Biochemist: Which surface of the target does this nanobody cover?

Structural biologist: A mostly helical patch, with adjoining strand and loop residues, on the ATP-cone domain of the transcriptional repressor NrdR from Bifidobacterium animalis subsp. lactis. All structures and binding outcomes here are computed, not measured.

Biochemist: The target sequence is: LLVKKRSGNVEQFDRNKVIAGVRKACQGRPIHEDDLKRLGQQVEEDLRARGVAQVPSDEVGKAILRPLKDLDEVAYLRFASVYQNFEDLED

The starting nanobody is: QVQLVESGGGVVQTGDSLMLSCTVSGHISSDRDNGWFRQTPRKQREFVAAIIDFFDFTIYGNSVKGRFTVSRDNAKNMVYLRMNSLKPEDTAVYFCAVNPQGFRSLRRPSTYDYWGQGTQVTVSS

Here is the predicted structure of the unmutated complex.
């Protein structure tokens, strides 16, 4: 599974990058590492189930939103505000 | 310490393209977030673009979406801002900035710990 970045560059999908990014959003939250690992697995399974060889990086970010909201709403809001999903609503 | 040096500014015409570069040097983690801001006299710094350490995900200010592209080359410690379809209102001093850690609003200047000196971009009508 490949991830196409907005620059046009392509890299291999890495579940650990998803976990690392979500961990930053969970800073100071009562979230266990096992929860992050489970979320990373859920996101990978979602993306691979789409049956495509390549996904845009935006779609990786979108795939994180629902599992993260279910895990911790504060971390979800932090993640969404950085990746533009809530900035249209805050205008 | 961390130093940022912008280059590539200059005087161009409306509709032209220009690429700014920012050299990032010193002891800093490769998992940093990078931002571009601009400022005209008597105005606050305006957010232009950011590229974050999450699949190089990019964020743009509304006034530059579709015209500007931020990218980086971590092997060279370089951050780039390609500016297409330039307009006179894009005239400003452009600054690059680094946020070494934290998942805060990347659109606010206060989020960034390190700043360059700026490079002037002037777009003639």
């Amino acid at each position: 599974l490949l991830v196409k970045k907005r620059s046009g560059n392509v890299e291999q999908f890495d579940r650990n990058k998803v976990i690392a990014g979500v961990r930053k959003a969970c800073q100071g939250r009562p979230i266990h590492e096992d929860d992050l690992k489970r979320l990373g697995q859920q996101v990978e399974e979602d993306l691979r189930a789409r049956g495509v060889a390549q996904v845009p990086s935006d779609e990786v970010g979108k795939a994180i939103l629902r599992p993260l909201k279910d895990l911790d709403e504060v971390a979800y809001l932090r993640f969404a505000s950085v990746y533009q999903n809530f900035e249209d609503l805050e205008d | 310490q961390v130093q940022l040096v912008e280059s590539g500014g200059g005087v161009v015409q409306t509709g032209d393209s220009l690429m700014l570069s920012c050299t990032v040097s010193g002891h800093i983690s490769s998992d940093r977030d990078n931002g571009w801001f601009r400022q005209t006299p008597r105005k606050q710094r305006e957010f232009v673009a950011a590229i974050i350490d999450f699949f190089d995900f990019t964020i743009y200010g509304n006034s530059v979406k579709g015209r500007f592209t931020v990218s980086r080359d971590n092997a060279k410690n370089m951050v780039y801002l390609r500016m297409n379809s330039l307009k006179p209102e894009d005239t400003a001093v452009y600054f690059c900035a680094v946020n070494p850690q934290g998942f805060r609003s990347l659109r606010r200047p206060s989020t960034y710990d390190y700043w360059g000196q700026g490079t002037q971009v002037t777009v003639s009508s």

Numbering runs sequentially along each chain, not by an antibody scheme. Substitutions are made in the incumbent, the best binder so far.

Take F54I+F103L, in CDR2 and CDR3. The starting design has no reliable pose, so neither phenylalanine has known contacts. Would this make the binder better?

Structural biologist: Probably not; predicted binding is worse. The variant cannot be placed reliably either, so contacts offer no explanation. The starting design stays.

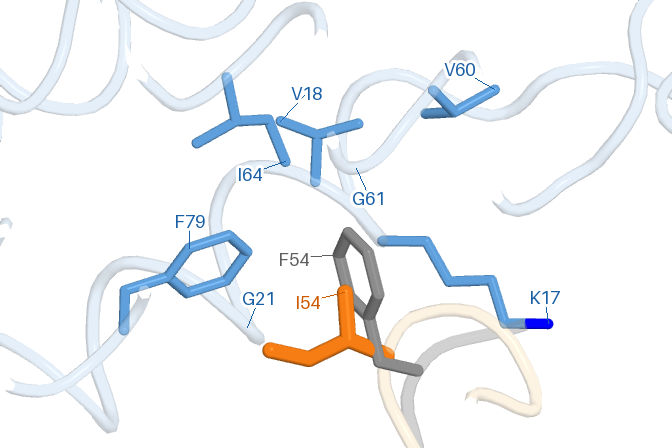
F54I near target V18, I64 and F79, with the old side chain gray, the new one orange and target residues blue. The close-ups each come from a single predicted structure, whose polar contacts are dashed; the text follows the consensus of the predictions, so the two can differ.

Biochemist: Claim: D53V+G102H, again at CDR2 and CDR3 positions with unknown contacts, beats the incumbent. Agree or disagree?

Structural biologist: Disagree; it is predicted to bind worse. Its pose is uncertain, and neither substitution can be blamed separately.

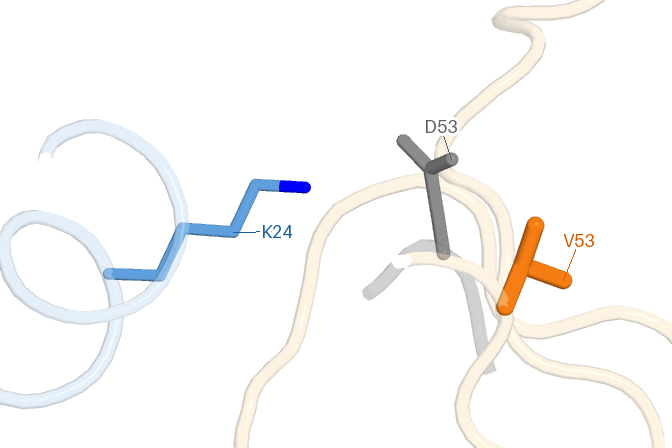
D53V beside target K24.

Biochemist: State how D53W, replacing that same aspartate, alters the interaction.

Structural biologist: The predicted interaction is enhanced, making this the incumbent. A defined pose emerges, with W53 against target K17, A20, G21 and K24. The broad indole probably suits a helix face made of small residues and the aliphatic stems of lysines.

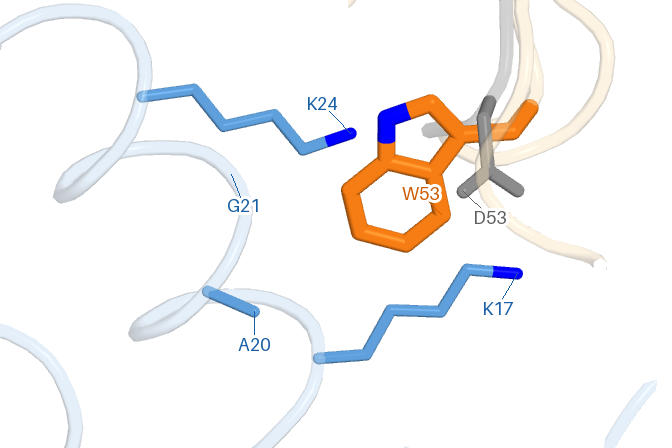
D53W with target K17, A20, G21 and K24.

Biochemist: D31 in CDR1 lies against target K24, forming a salt bridge and a backbone hydrogen bond, while P100 in CDR3 grazes that lysine. Is D31Y+P100G a help, a hindrance or neither?

Structural biologist: A large predicted hindrance, and the pose becomes uncertain. Losing the charge pair or loosening CDR3 could be responsible.

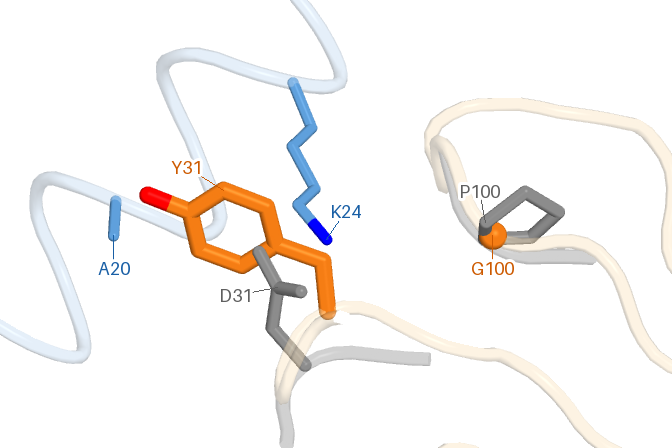
D31Y+P100G laid onto the earlier design's pose, near target A20 and K24.

Biochemist: R107 in CDR3 hydrogen-bonds to target N85. Is binding impaired by R107Y?

Structural biologist: No, predicted binding is preserved. Tyrosine also bonds to N85, and binder F57 gains contact with target Y83. The positive charge seems dispensable, but without an improvement R107 stays.

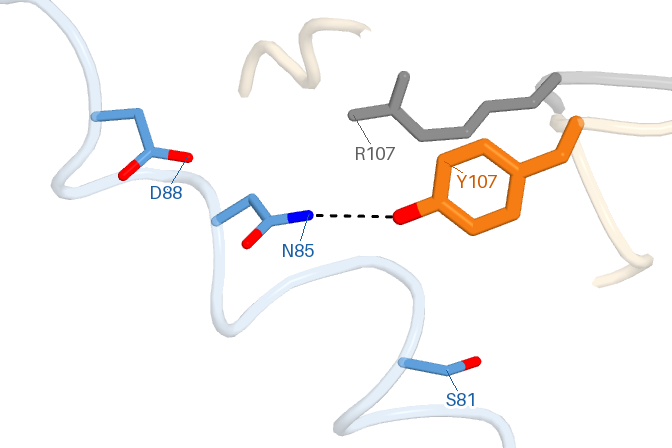
R107Y with target S81, N85 and D88.

Biochemist: In CDR2, W53 covers target K17, A20, G21 and K24, and F57 touches target S57 and F86. Would W53Y+F57Y improve the binder?

Structural biologist: Probably not; it looks worse in the prediction. Y57 hydrogen-bonds to the backbone of target S57 and D58 and touches S57 and Y83, but Y53 reaches only K17 and A20. Binder F54 also loses target G21, and binder F55 loses target S57. Reduced coverage of the helix may outweigh the new bonds.

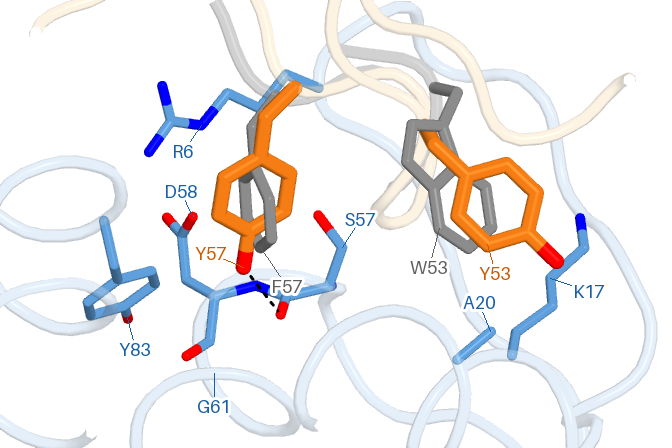
W53Y+F57Y with target K17, A20, S57, D58 and Y83.

Biochemist: Claim: F57Y alone, changing the ring beside target S57 and F86, beats the incumbent. Agree or disagree?

Structural biologist: Disagree; computed binding is about equal, so F57 remains. Tyrosine contacts target S57 and Y83 and hydrogen-bonds to the S57 backbone. This points to W53Y as the liability in the previous pair.

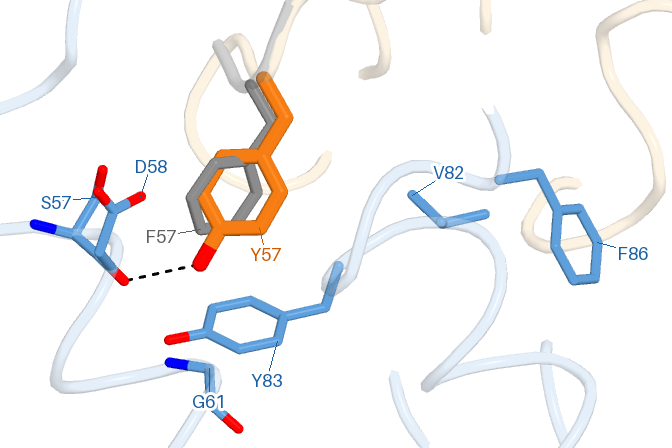
F57Y with target S57, Y83 and F86.

Biochemist: D56 in CDR2 forms a salt bridge with target K5. State how D56Q alters the interaction.

Structural biologist: The modelled interaction is diminished. Glutamine still touches K5 but cannot pair charges with it, which probably explains the loss. Binder F55 also loses contact with target S57.

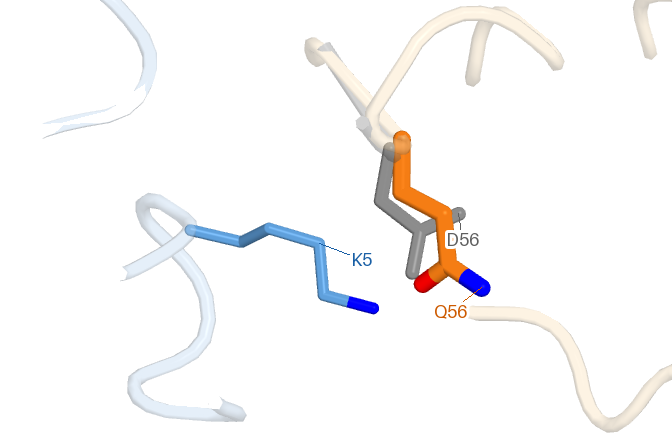
D56Q beside target K5.

Biochemist: R107L replaces the arginine bonded to target N85. What is your verdict: help, hindrance or neither?

Structural biologist: Neither, by the prediction, and the incumbent stands. Leucine trades that bond for contact with target L89. Binder F57 and I59 gain target Y83 and V82 respectively, while binder F55 loses target S57. Position 107 appears tolerant of quite different chemistry.

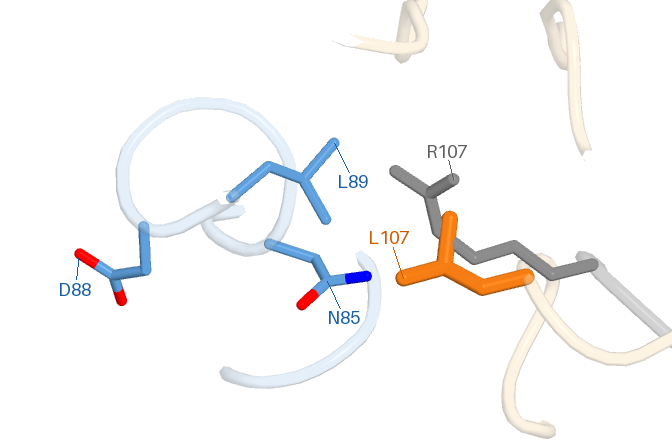
R107L with target N85, D88 and L89.

Biochemist: F103 in CDR3 rests against target G21, K24, F79 and V82, and W53 covers the helix from target K17 to K24. Is binding impaired by W53T+F103Y?

Structural biologist: Yes, predicted binding is impaired, with no dependable pose. Threonine may be too small to replace the indole, or the tyrosine hydroxyl may be costly to bury; this design cannot separate them.

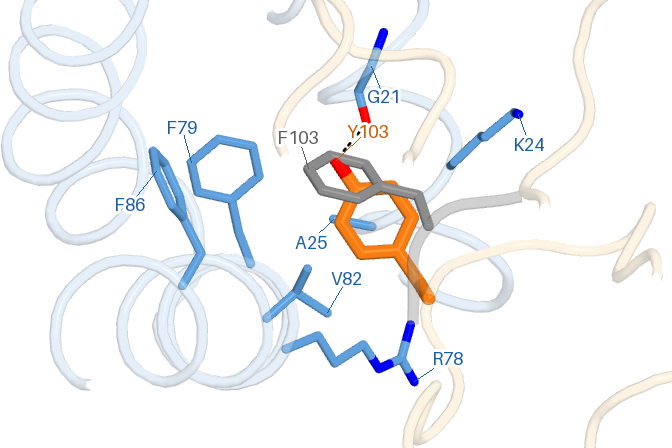
F103Y with target G21, K24, F79 and V82.

Biochemist: F54 nestles among target K17, V18, G21, I64 and F79, while F57 meets target S57 and F86. Would F54Y+F57L make the binder better?

Structural biologist: Probably not; computed binding is far worse, and the pose is unresolved. A hydroxyl may fit poorly in the largely nonpolar surroundings of F54, though F57L could contribute.

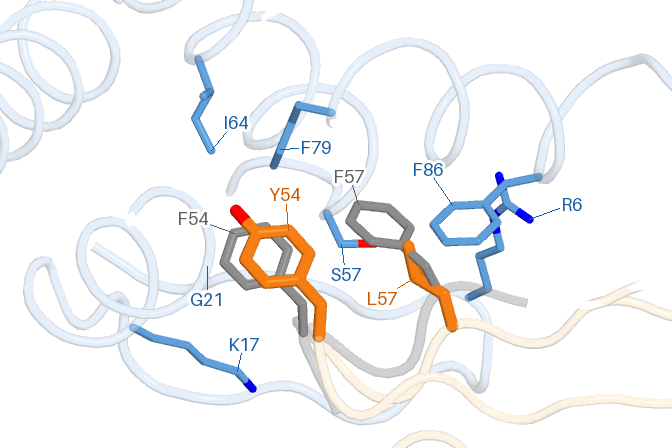
F54Y+F57L with target K17, G21, S57, I64, F79 and F86.

Biochemist: F55 in CDR2 touches target V3, K5, E11, K17, S57 and V60, and F57 still meets target S57 and F86. Claim: F55L+F57P beats the incumbent. Agree or disagree?

Structural biologist: Agree, it is expected to bind better, and both substitutions carry forward. The pose shifts: L55 sits against target S57, V60 and Y83, and P57 against target Y83 and F86. Binder P100 gains a backbone hydrogen bond to target K24. Leucine may fit better away from the charged residues, while proline may stiffen the loop, but this design credits only the pair.

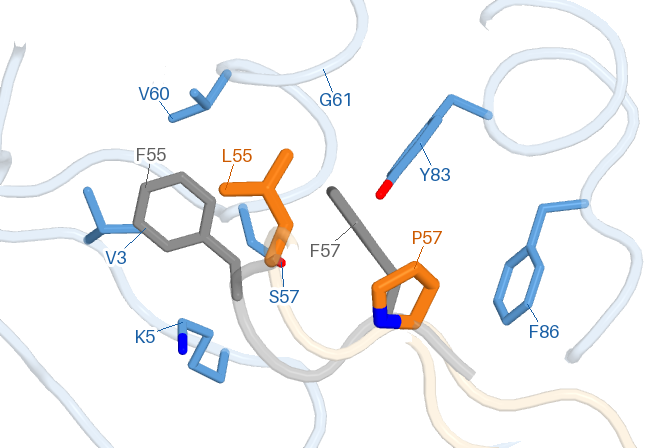
F55L+F57P with target V3, K5, S57, V60, Y83 and F86.

Biochemist: D31 has its salt bridge and backbone bond with target K24, and T58 in CDR2 only brushes target F86. State how D31W+T58V alters the interaction.

Structural biologist: It is diminished in the prediction. In a shifted pose, W31 keeps the backbone bond and touches target A20, binder W53 picks up target K24, and V58 makes no consistent contact. Added packing may not repay the lost charge, although T58V could also matter.

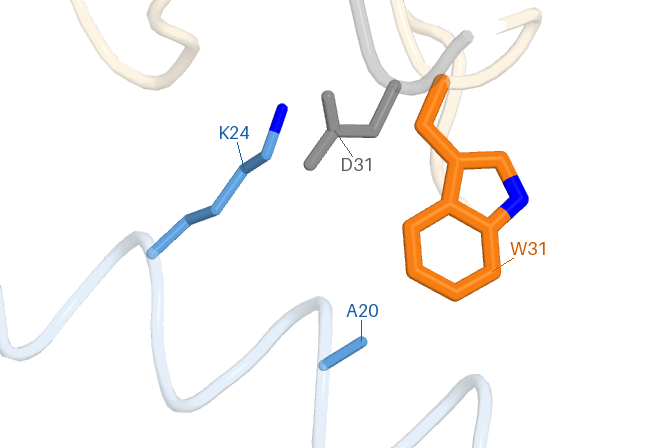
D31W with target A20 and K24.

Biochemist: F103 now contacts target K24, A25, F79, V82 and Y83. Is F103L a help, a hindrance or neither?

Structural biologist: A predicted help, and it joins the incumbent. L103 touches target A25, R78 and V82, and its backbone hydrogen-bonds to that of target K24. Binder Q101 and G102 gain backbone hydrogen bonds to target K24 and Q27 respectively, and binder P57 reaches target V82. The smaller side chain probably lets CDR3 settle closer. It fares worse alongside F54I in the starting design, so a losing pair can hide a substitution that is useful in another setting.

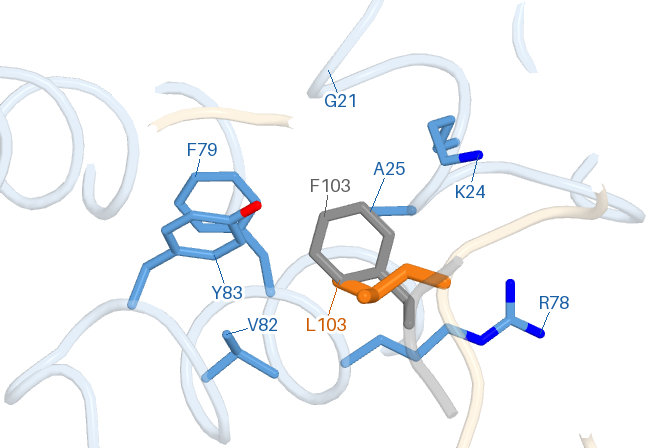
F103L with target K24, A25, R78, F79 and V82.

Biochemist: R32 in CDR1 has no stable target contact, and I59 in CDR2 touches target D88. Is binding impaired by R32Y+I59F?

Structural biologist: Not at all; predicted binding is enhanced, and both are kept. F59 spans target V82, E87 and D88, and binder framework residue K65 gains a salt bridge with D88. Y32 still has no steady partner, so the larger side chain at 59 is the likelier cause, though it is not isolated.

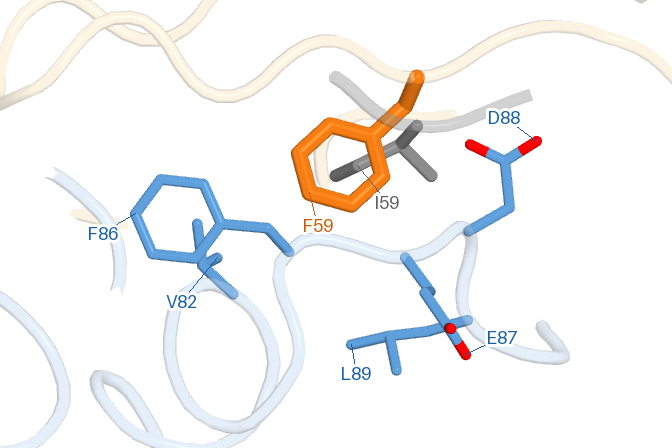
I59F with target V82, E87 and D88.

Biochemist: L55 now lies against target S57, V60, Y83 and F86. Would L55F make the binder better?

Structural biologist: Probably not; modelled binding is far worse, so L55 stays. Phenylalanine returns to target V3, K5, E11 and K17, keeping S57 and V60 but leaving Y83 and F86. Binder D31 and W53 regain packing against target K24, and D31 its salt bridge. However, the K65 salt bridge disappears, as do the backbone bonds from binder Q101 and L103 to K24. The ring seems to disturb the seating of the whole interface, which supports a role for leucine itself.

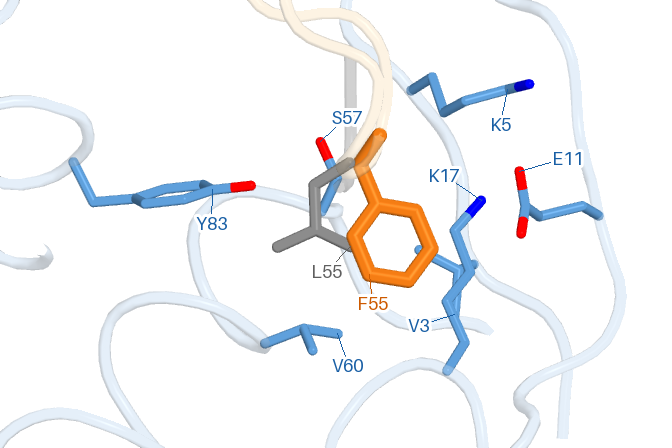
L55F with target V3, K5, E11, K17, S57, V60 and Y83.

Biochemist: Which design is best overall?

Structural biologist: R32Y+D53W+F55L+F57P+I59F+F103L, which has a confidently modelled interface and is predicted to bind far better than the start. Its sequence is: QVQLVESGGGVVQTGDSLMLSCTVSGHISSDYDNGWFRQTPRKQREFVAAIIWFLDPTFYGNSVKGRFTVSRDNAKNMVYLRMNSLKPEDTAVYFCAVNPQGLRSLRRPSTYDYWGQGTQVTVSS

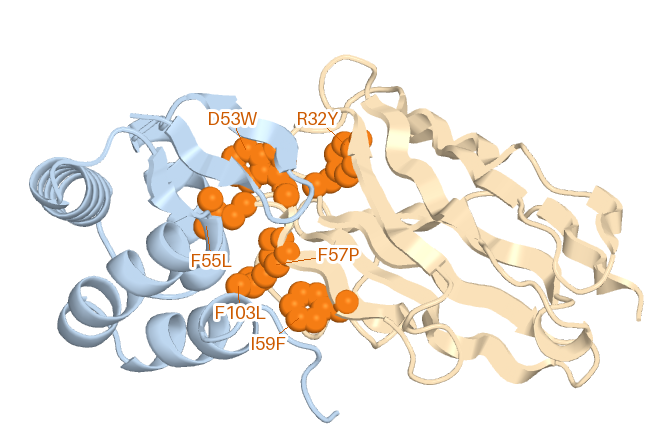
The final complex, with the target pale blue, the binder pale orange and side chains that differ from the start as orange spheres.

Biochemist: What does this target want from a binder?

Structural biologist: The predictions favor a largely hydrophobic CDR2 with carefully matched sizes. That means tryptophan at 53 over target K17 and A20, phenylalanine at 54 among target V18, I64 and F79, and leucine at 55 against target V60 and Y83. Proline at 57 and phenylalanine at 59 extend the packing toward the target's F86–D88 loop, though each is supported only as part of a pair.

Around that core, they favor charge pairs, binder D56 with target K5 and binder K65 with target D88. In CDR3 they favor leucine at 103, with backbone hydrogen bonds to target K24 and Q27, while position 107 is permissive.

They disfavor restoring phenylalanine at 55 or neutralizing D56. On weaker evidence from paired substitutions, they also argue against shrinking W53, altering F54 or replacing D31 with an aromatic residue.